Substitutions in a nanobody designed against a gammaproteobacterial CBS domain-containing protein

The nanobody covered a short helix, a stretch of loop and part of a strand on a CBS domain-containing protein from Gammaproteobacteria. This surface mixed hydrophobic side chains with acidic and other polar ones. Structures and outcomes alike were computed, with each verdict resting on a predicted interface rather than an assay.

Target sequence: MESLKVKDYMNVRPVTFTESLSLSAALDKLLTAKQIGGPVINEHKQVVGFISEQDMIHKLLKVGYHCQDSHTVSECMQTDVLTVSGEDTIIVLAETMTGQKPKIYPVVDDGRLVGVITRRDVLTAISNQIGACFKHPL

Starting nanobody: QVQLQESGGGLVQAGGSLRLSCAASGNTSSLDGMGWYRQAPGKEREFVAAIGLLGVTGYADSVKGRFTISRDNAKNTVYLQMNSLKPEDTAVYYCASVTHQYWGQGTQVTVSS

Predicted structure:
Amino acid sequence: MESLKVKDYMNVRPVTFTESLSLSAALDKLLTAKQIGGPVINEHKQVVGFISEQDMIHKLLKVGYHCQDSHTVSECMQTDVLTVSGEDTIIVLAETMTGQKPKIYPVVDDGRLVGVITRRDVLTAISNQIGACFKHPL
Amino acid sequence: QVQLQESGGGLVQAGGSLRLSCAASGNTSSLDGMGWYRQAPGKEREFVAAIGLLGVTGYADSVKGRFTISRDNAKNTVYLQMNSLKPEDTAVYYCASVTHQYWGQGTQVTVSS
């Protein structure tokens, strides 16, 4: 199997967040982008956290219908963030995604965010490789 | 928690070979795939090679054909066999999980002309 790379299948323009962004604004960004989660970055584009739809649901159930926008991304983000490199292989990442692992990973190269890759992106890459294999046996 | 310890670095002449080892200890059942990364002086850390739990491997283009990653599950150890070494392979080599959760302290590889 040829080495498929994360950077070739990742989303290079993901929606991102800052620590001070309000929770309601973050929710709107996620829903508008149809992105299941996103990296929280600082002014140097370094990943300092991650916020997922699951994190949002948990926090919003706790505070959401009181109609107060007093909470920020920093209050519900994960700070122990799992990331991958753009040069990492799709197949090794696919193997890692089995089980109780994130469905989306920030992609970090040179200490900075360069994209995000989802389970769907990984499946797209694998599907393309499978299609190529079936075209050649004839 | 998982601890990663690299070994096998050193000084070698161009065209030579080295074998790096990465021993994992602690709660190794939580490990995902493992990889090697390197950082030359004044450069950013770059991917070298990775191996998954099921043995699938991947390589950076600059090392493909010269480097081979392998693992011994019984010893919880990942190896990087580096052949046909070039001066540009000079770097600190780090072992890490592919999700960047765990990192070793690095081992120096120096390739002289």

Numbering ran sequentially along each chain, not by an antibody scheme. Initially, the binder's CDR2 loop lay against target helix residues I91, V92 and E95, while CDR3 ran along target L82 to S85. Framework residues Y37 and F47 met target D88. All substitutions were in the binder.

Step 1. Changing L to A at position 53 left predicted binding about the same, and the starting design remained the running best. Both residues hydrogen-bonded to target E95 through the backbone, suggesting that the leucine side chain contributed little.

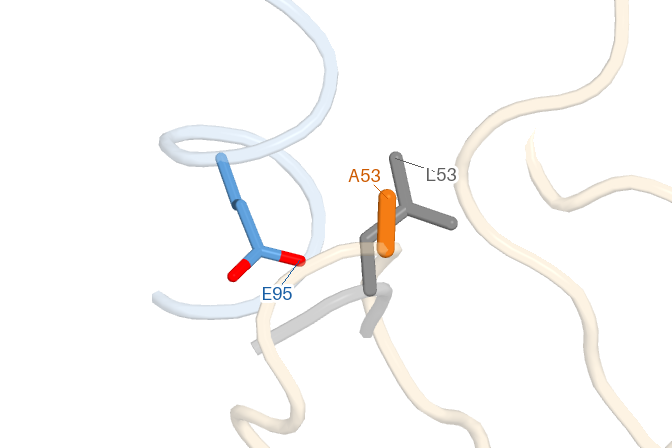
L to A at position 53 beside target E95, with the old side chain gray, the new one orange and target residues blue. Each close-up shows one of several predicted models, with close polar atoms joined by dashes; only those that persist from model to model count as bonds in the text.

Step 2. Combining V to I at position 56 with H to R at position 100 gave a poorer predicted binder. Binder V56 had rested on target I91, and binder H100 had hydrogen-bonded to target T83 and S85. The variant could not be placed reliably, and neither substitution could be blamed individually.

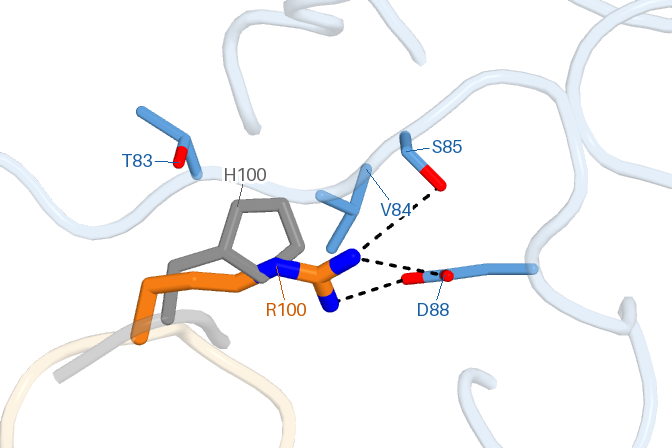
H to R at position 100, with target T83, V84, S85 and D88.

Step 3. With G to E at position 33 and G to S at position 55, the nanobody was far less likely to bind, by the model. The glycines had only grazed target T96 and E95, respectively, and no dependable pose emerged without them. Added side chains may have caused crowding or strained the loops.

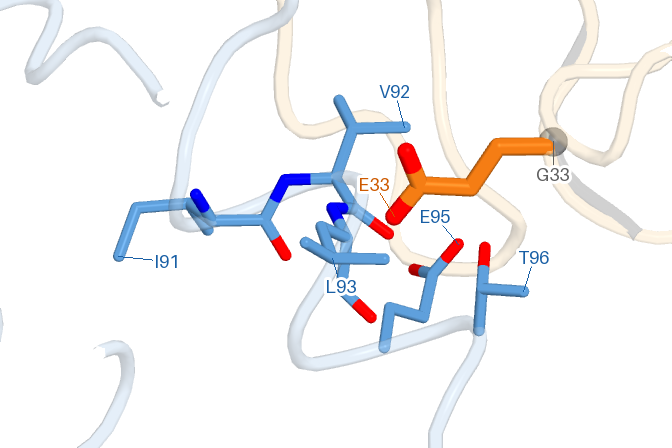
G to E at position 33, laid onto the earlier design's pose, with target I91, V92, L93, E95 and T96.

Step 4. The substitution L to P at position 53 was expected to help, and this variant became the running best. A backbone hydrogen bond to target E95 gave way to packing against E95 and T96. Binder G55 gained a backbone hydrogen bond to E95, and binder V56 gained packing against it, while binder D32 and V98 lost packing on target T96 and V92, respectively. Proline's rigid ring may have shaped CDR2 to fit the helix.

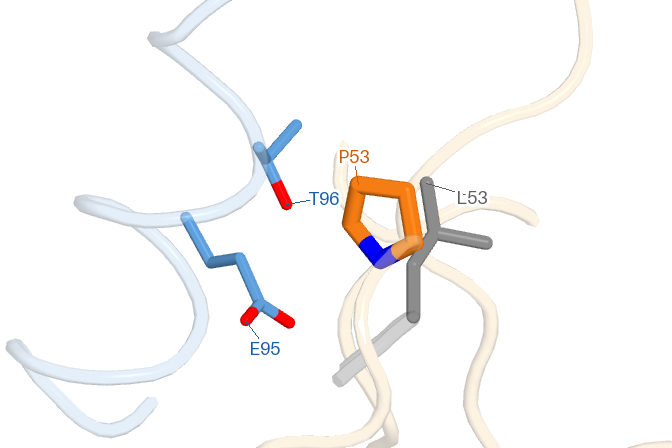
L to P at position 53, with target E95 and T96.

Step 5. Changing G to E at position 55 was expected to hurt. The backbone hydrogen bond to target E95 dwindled to a glancing contact, although binder D32 regained its packing on target T96. Glutamate may have been repelled by E95, or may have disfavored a backbone shape open to glycine.

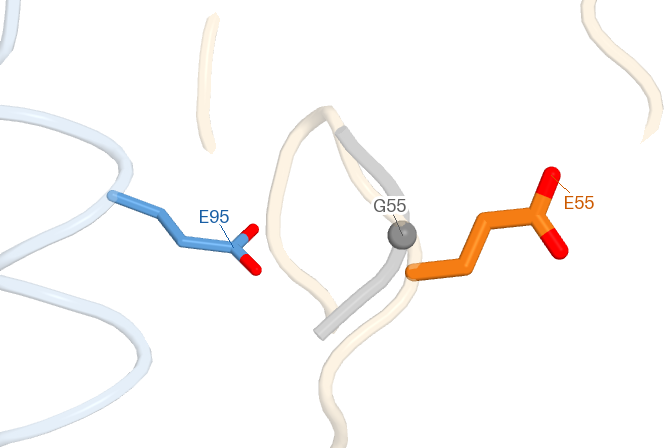
G to E at position 55, with target E95.

Step 6. The substitution H to V at position 100 produced a much poorer predicted binder. Histidine had lain against target T83, V84 and S85, hydrogen-bonding to T83 and S85, whereas the valine variant had no reliable placement. A short, nonpolar side chain probably suited this polar stretch poorly.

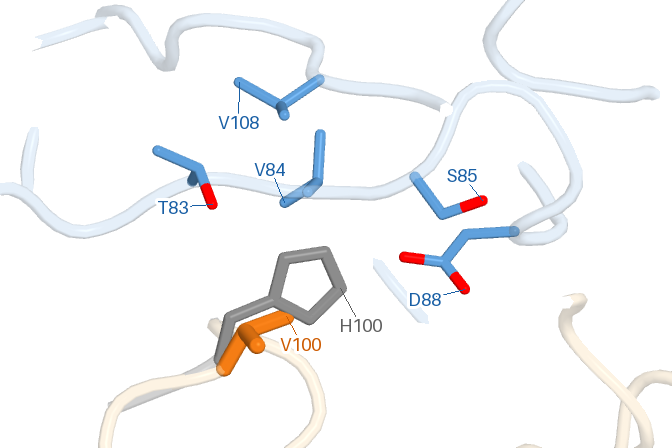
H to V at position 100, with target T83, V84, S85, D88 and V108.

Step 7. After H to D at position 100, the design was less likely to bind, by the model. Aspartate hydrogen-bonded to target T83 but lost histidine's bond to S85 and its packing along the loop. A negative charge near target D88 may have added to the cost.

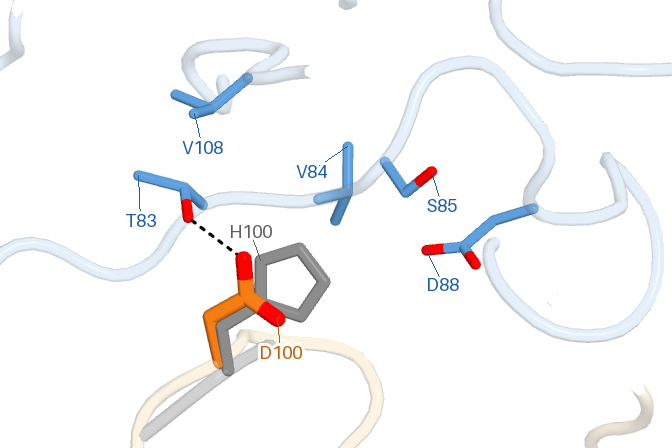
H to D at position 100, with target T83, V84, S85, D88 and V108.

Step 8. Pairing G to K at position 52 with V to Y at position 56 was expected to hurt greatly. Binder G52 had lightly brushed target V92 and E95, and binder V56 had packed against target I91 and E95. The variant's pose was too uncertain to interpret. Either larger side chain might have crowded the helix.

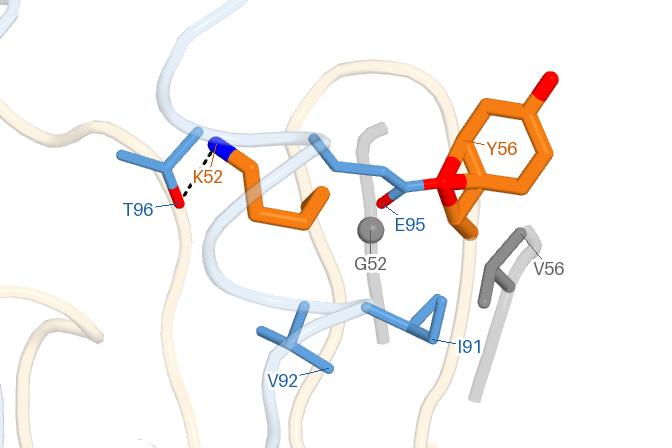
G to K at position 52 and V to Y at position 56, with target I91, V92, E95 and T96.

Step 9. Together, P to K at position 53 and G to I at position 55 yielded a poorer predicted binder. Lysine made a backbone hydrogen bond to target E95 in place of proline's packing, and isoleucine had no consistent contact where glycine had bonded to E95. Binder V56 also traded packing on E95 for target V92, and binder D61 approached the like-charged target E87. These shifts suggested a disturbed CDR2 fit, without showing which substitution caused it.

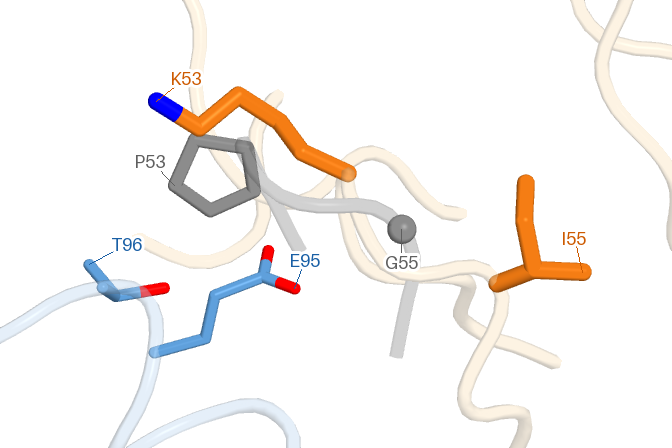
P to K at position 53 and G to I at position 55, with target E95 and T96.

Step 10. On its own, H to R at position 100 made the nanobody more likely to bind, by the model, and joined P53 in the running best. Arginine gave up histidine's contacts with target T83, kept the packing on V84 and hydrogen bond to S85, and formed a salt bridge with D88. Binder D32 and V98 also gained packing on target T96. Pairing a positive charge with D88 plausibly explained the gain, consistent with the valine and aspartate results.

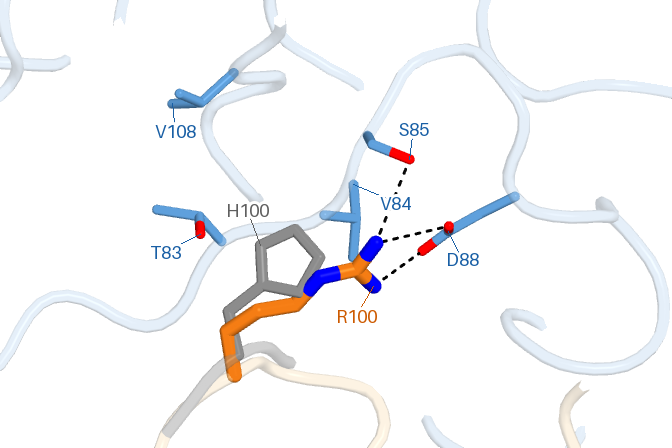
H to R at position 100, with target T83, V84, S85, D88 and V108.

Step 11. Made alone, V to I at position 56 gave a far poorer predicted binder. Both residues packed against target I91 and E95 and made a backbone hydrogen bond to E95, so the contacts did not explain the drop. The result hinted that isoleucine had been the liability in step 2, although that variant lacked binder P53.

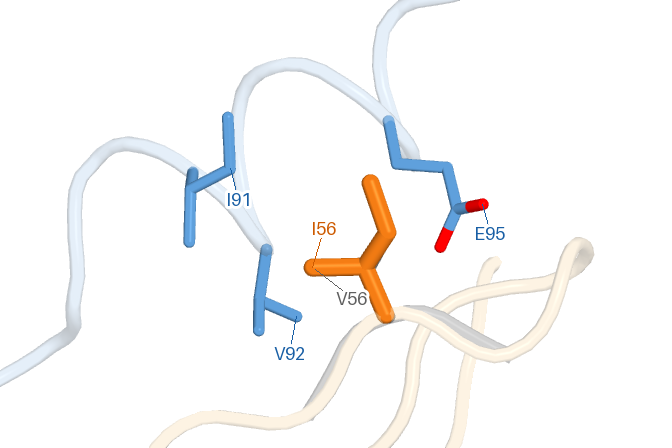
V to I at position 56, with target I91, V92 and E95.

Step 12. Combining T to F at position 99 with R to K at position 100 gave a better predicted binder, and both entered the running best. Phenylalanine kept threonine's backbone pairing with target T83 and packing on L82 and Y105, while also reaching V84, L93, T96, M97 and K101. Lysine retained only the salt bridge with target D88. Binder Y37 and Q101 gained hydrogen bonds to target D88 and D80, respectively. The ring appeared to fill a largely hydrophobic pocket, but neither substitution was tested alone.

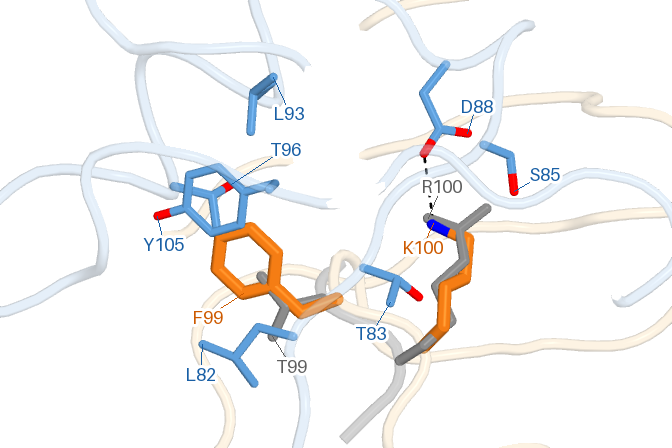
T to F at position 99 and R to K at position 100, with target L82, T83, S85, D88, L93, T96 and Y105.

Step 13. Changing Y to R at position 59 made little difference to predicted binding and was not carried forward. Tyrosine had only skimmed target T89, whereas arginine formed a salt bridge with target E2 and backbone hydrogen bonds to E2 and K5. These contacts brought no evident benefit, perhaps because water competed for them.

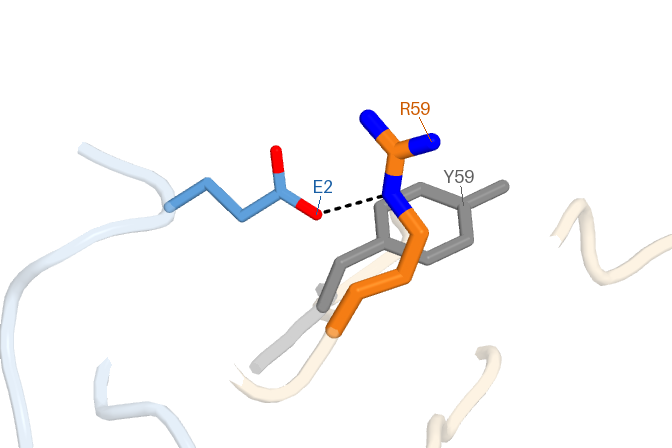
Y to R at position 59, with target E2.

Step 14. With G to A at position 33 and F to L at position 99, the design was much less likely to bind, by the model. Alanine made only faint contact with target V92 and T96. Leucine kept the backbone pairing with target T83 but no longer reached V84, L93 or M97, and binder P53 and V98 lost their packing on target T96. An underfilled pocket, crowding by alanine or both could have been responsible.

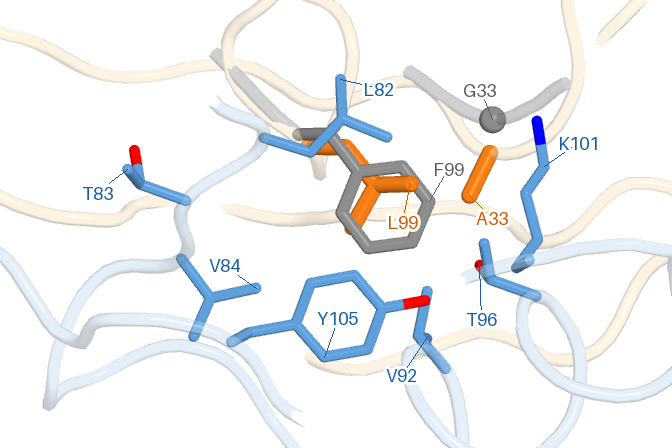
G to A at position 33 and F to L at position 99, with target L82, T83, V84, V92, T96, K101 and Y105.

Step 15. The substitution F to Y at position 99 was expected to hurt. Tyrosine kept most of the ring's contacts and added hydrogen bonds to target T96 and Y105, but lost the packing on M97. The new bonds may not have repaid the cost of placing a hydroxyl in mostly nonpolar surroundings.

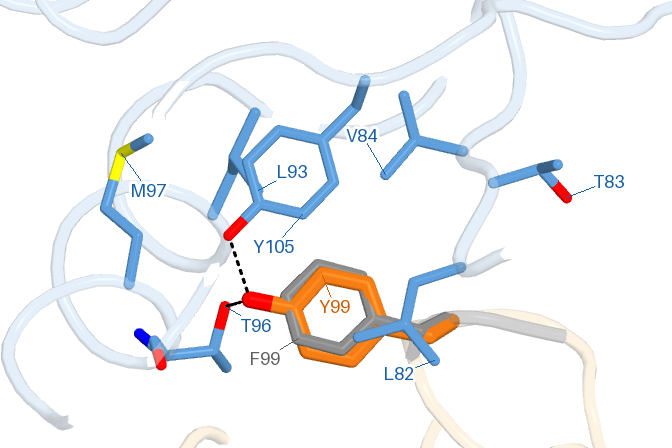
F to Y at position 99, with target L82, T83, V84, L93, T96, M97 and Y105.

The overall best design came from step 12 and was a far better predicted binder than the start, with a confidently modelled interface. It carried L to P at position 53, T to F at position 99 and H to K at position 100.

Final nanobody: QVQLQESGGGLVQAGGSLRLSCAASGNTSSLDGMGWYRQAPGKEREFVAAIGPLGVTGYADSVKGRFTISRDNAKNTVYLQMNSLKPEDTAVYYCASVFKQYWGQGTQVTVSS

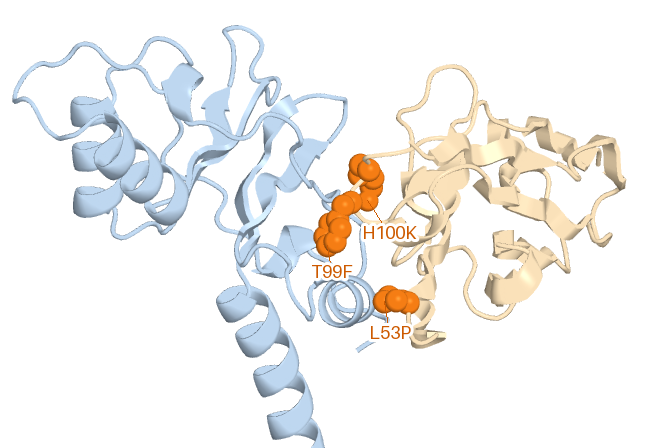
The whole final complex, with the target pale blue, the binder pale orange and side chains that differ from the start as orange spheres.

The predictions favored a binder that gripped this target with CDR2 and CDR3, supported by framework Y37 and F47 around target D88. In CDR3, they favored phenylalanine at position 99, packed among target L82, V84, L93, M97 and Y105, beside arginine or lysine at position 100 to pair with target D88. In CDR2, they favored proline at 53, glycine at 55 and valine at 56, with the backbone of positions 54 to 56 hydrogen-bonding to target E95. They disfavored tyrosine at 99, valine or aspartate at 100, glutamate at 55 and even the modest enlargement to isoleucine at 56. Replacing binder G33 or G52, or placing leucine at 99, also looked unfavorable, although those changes were tested only in pairs.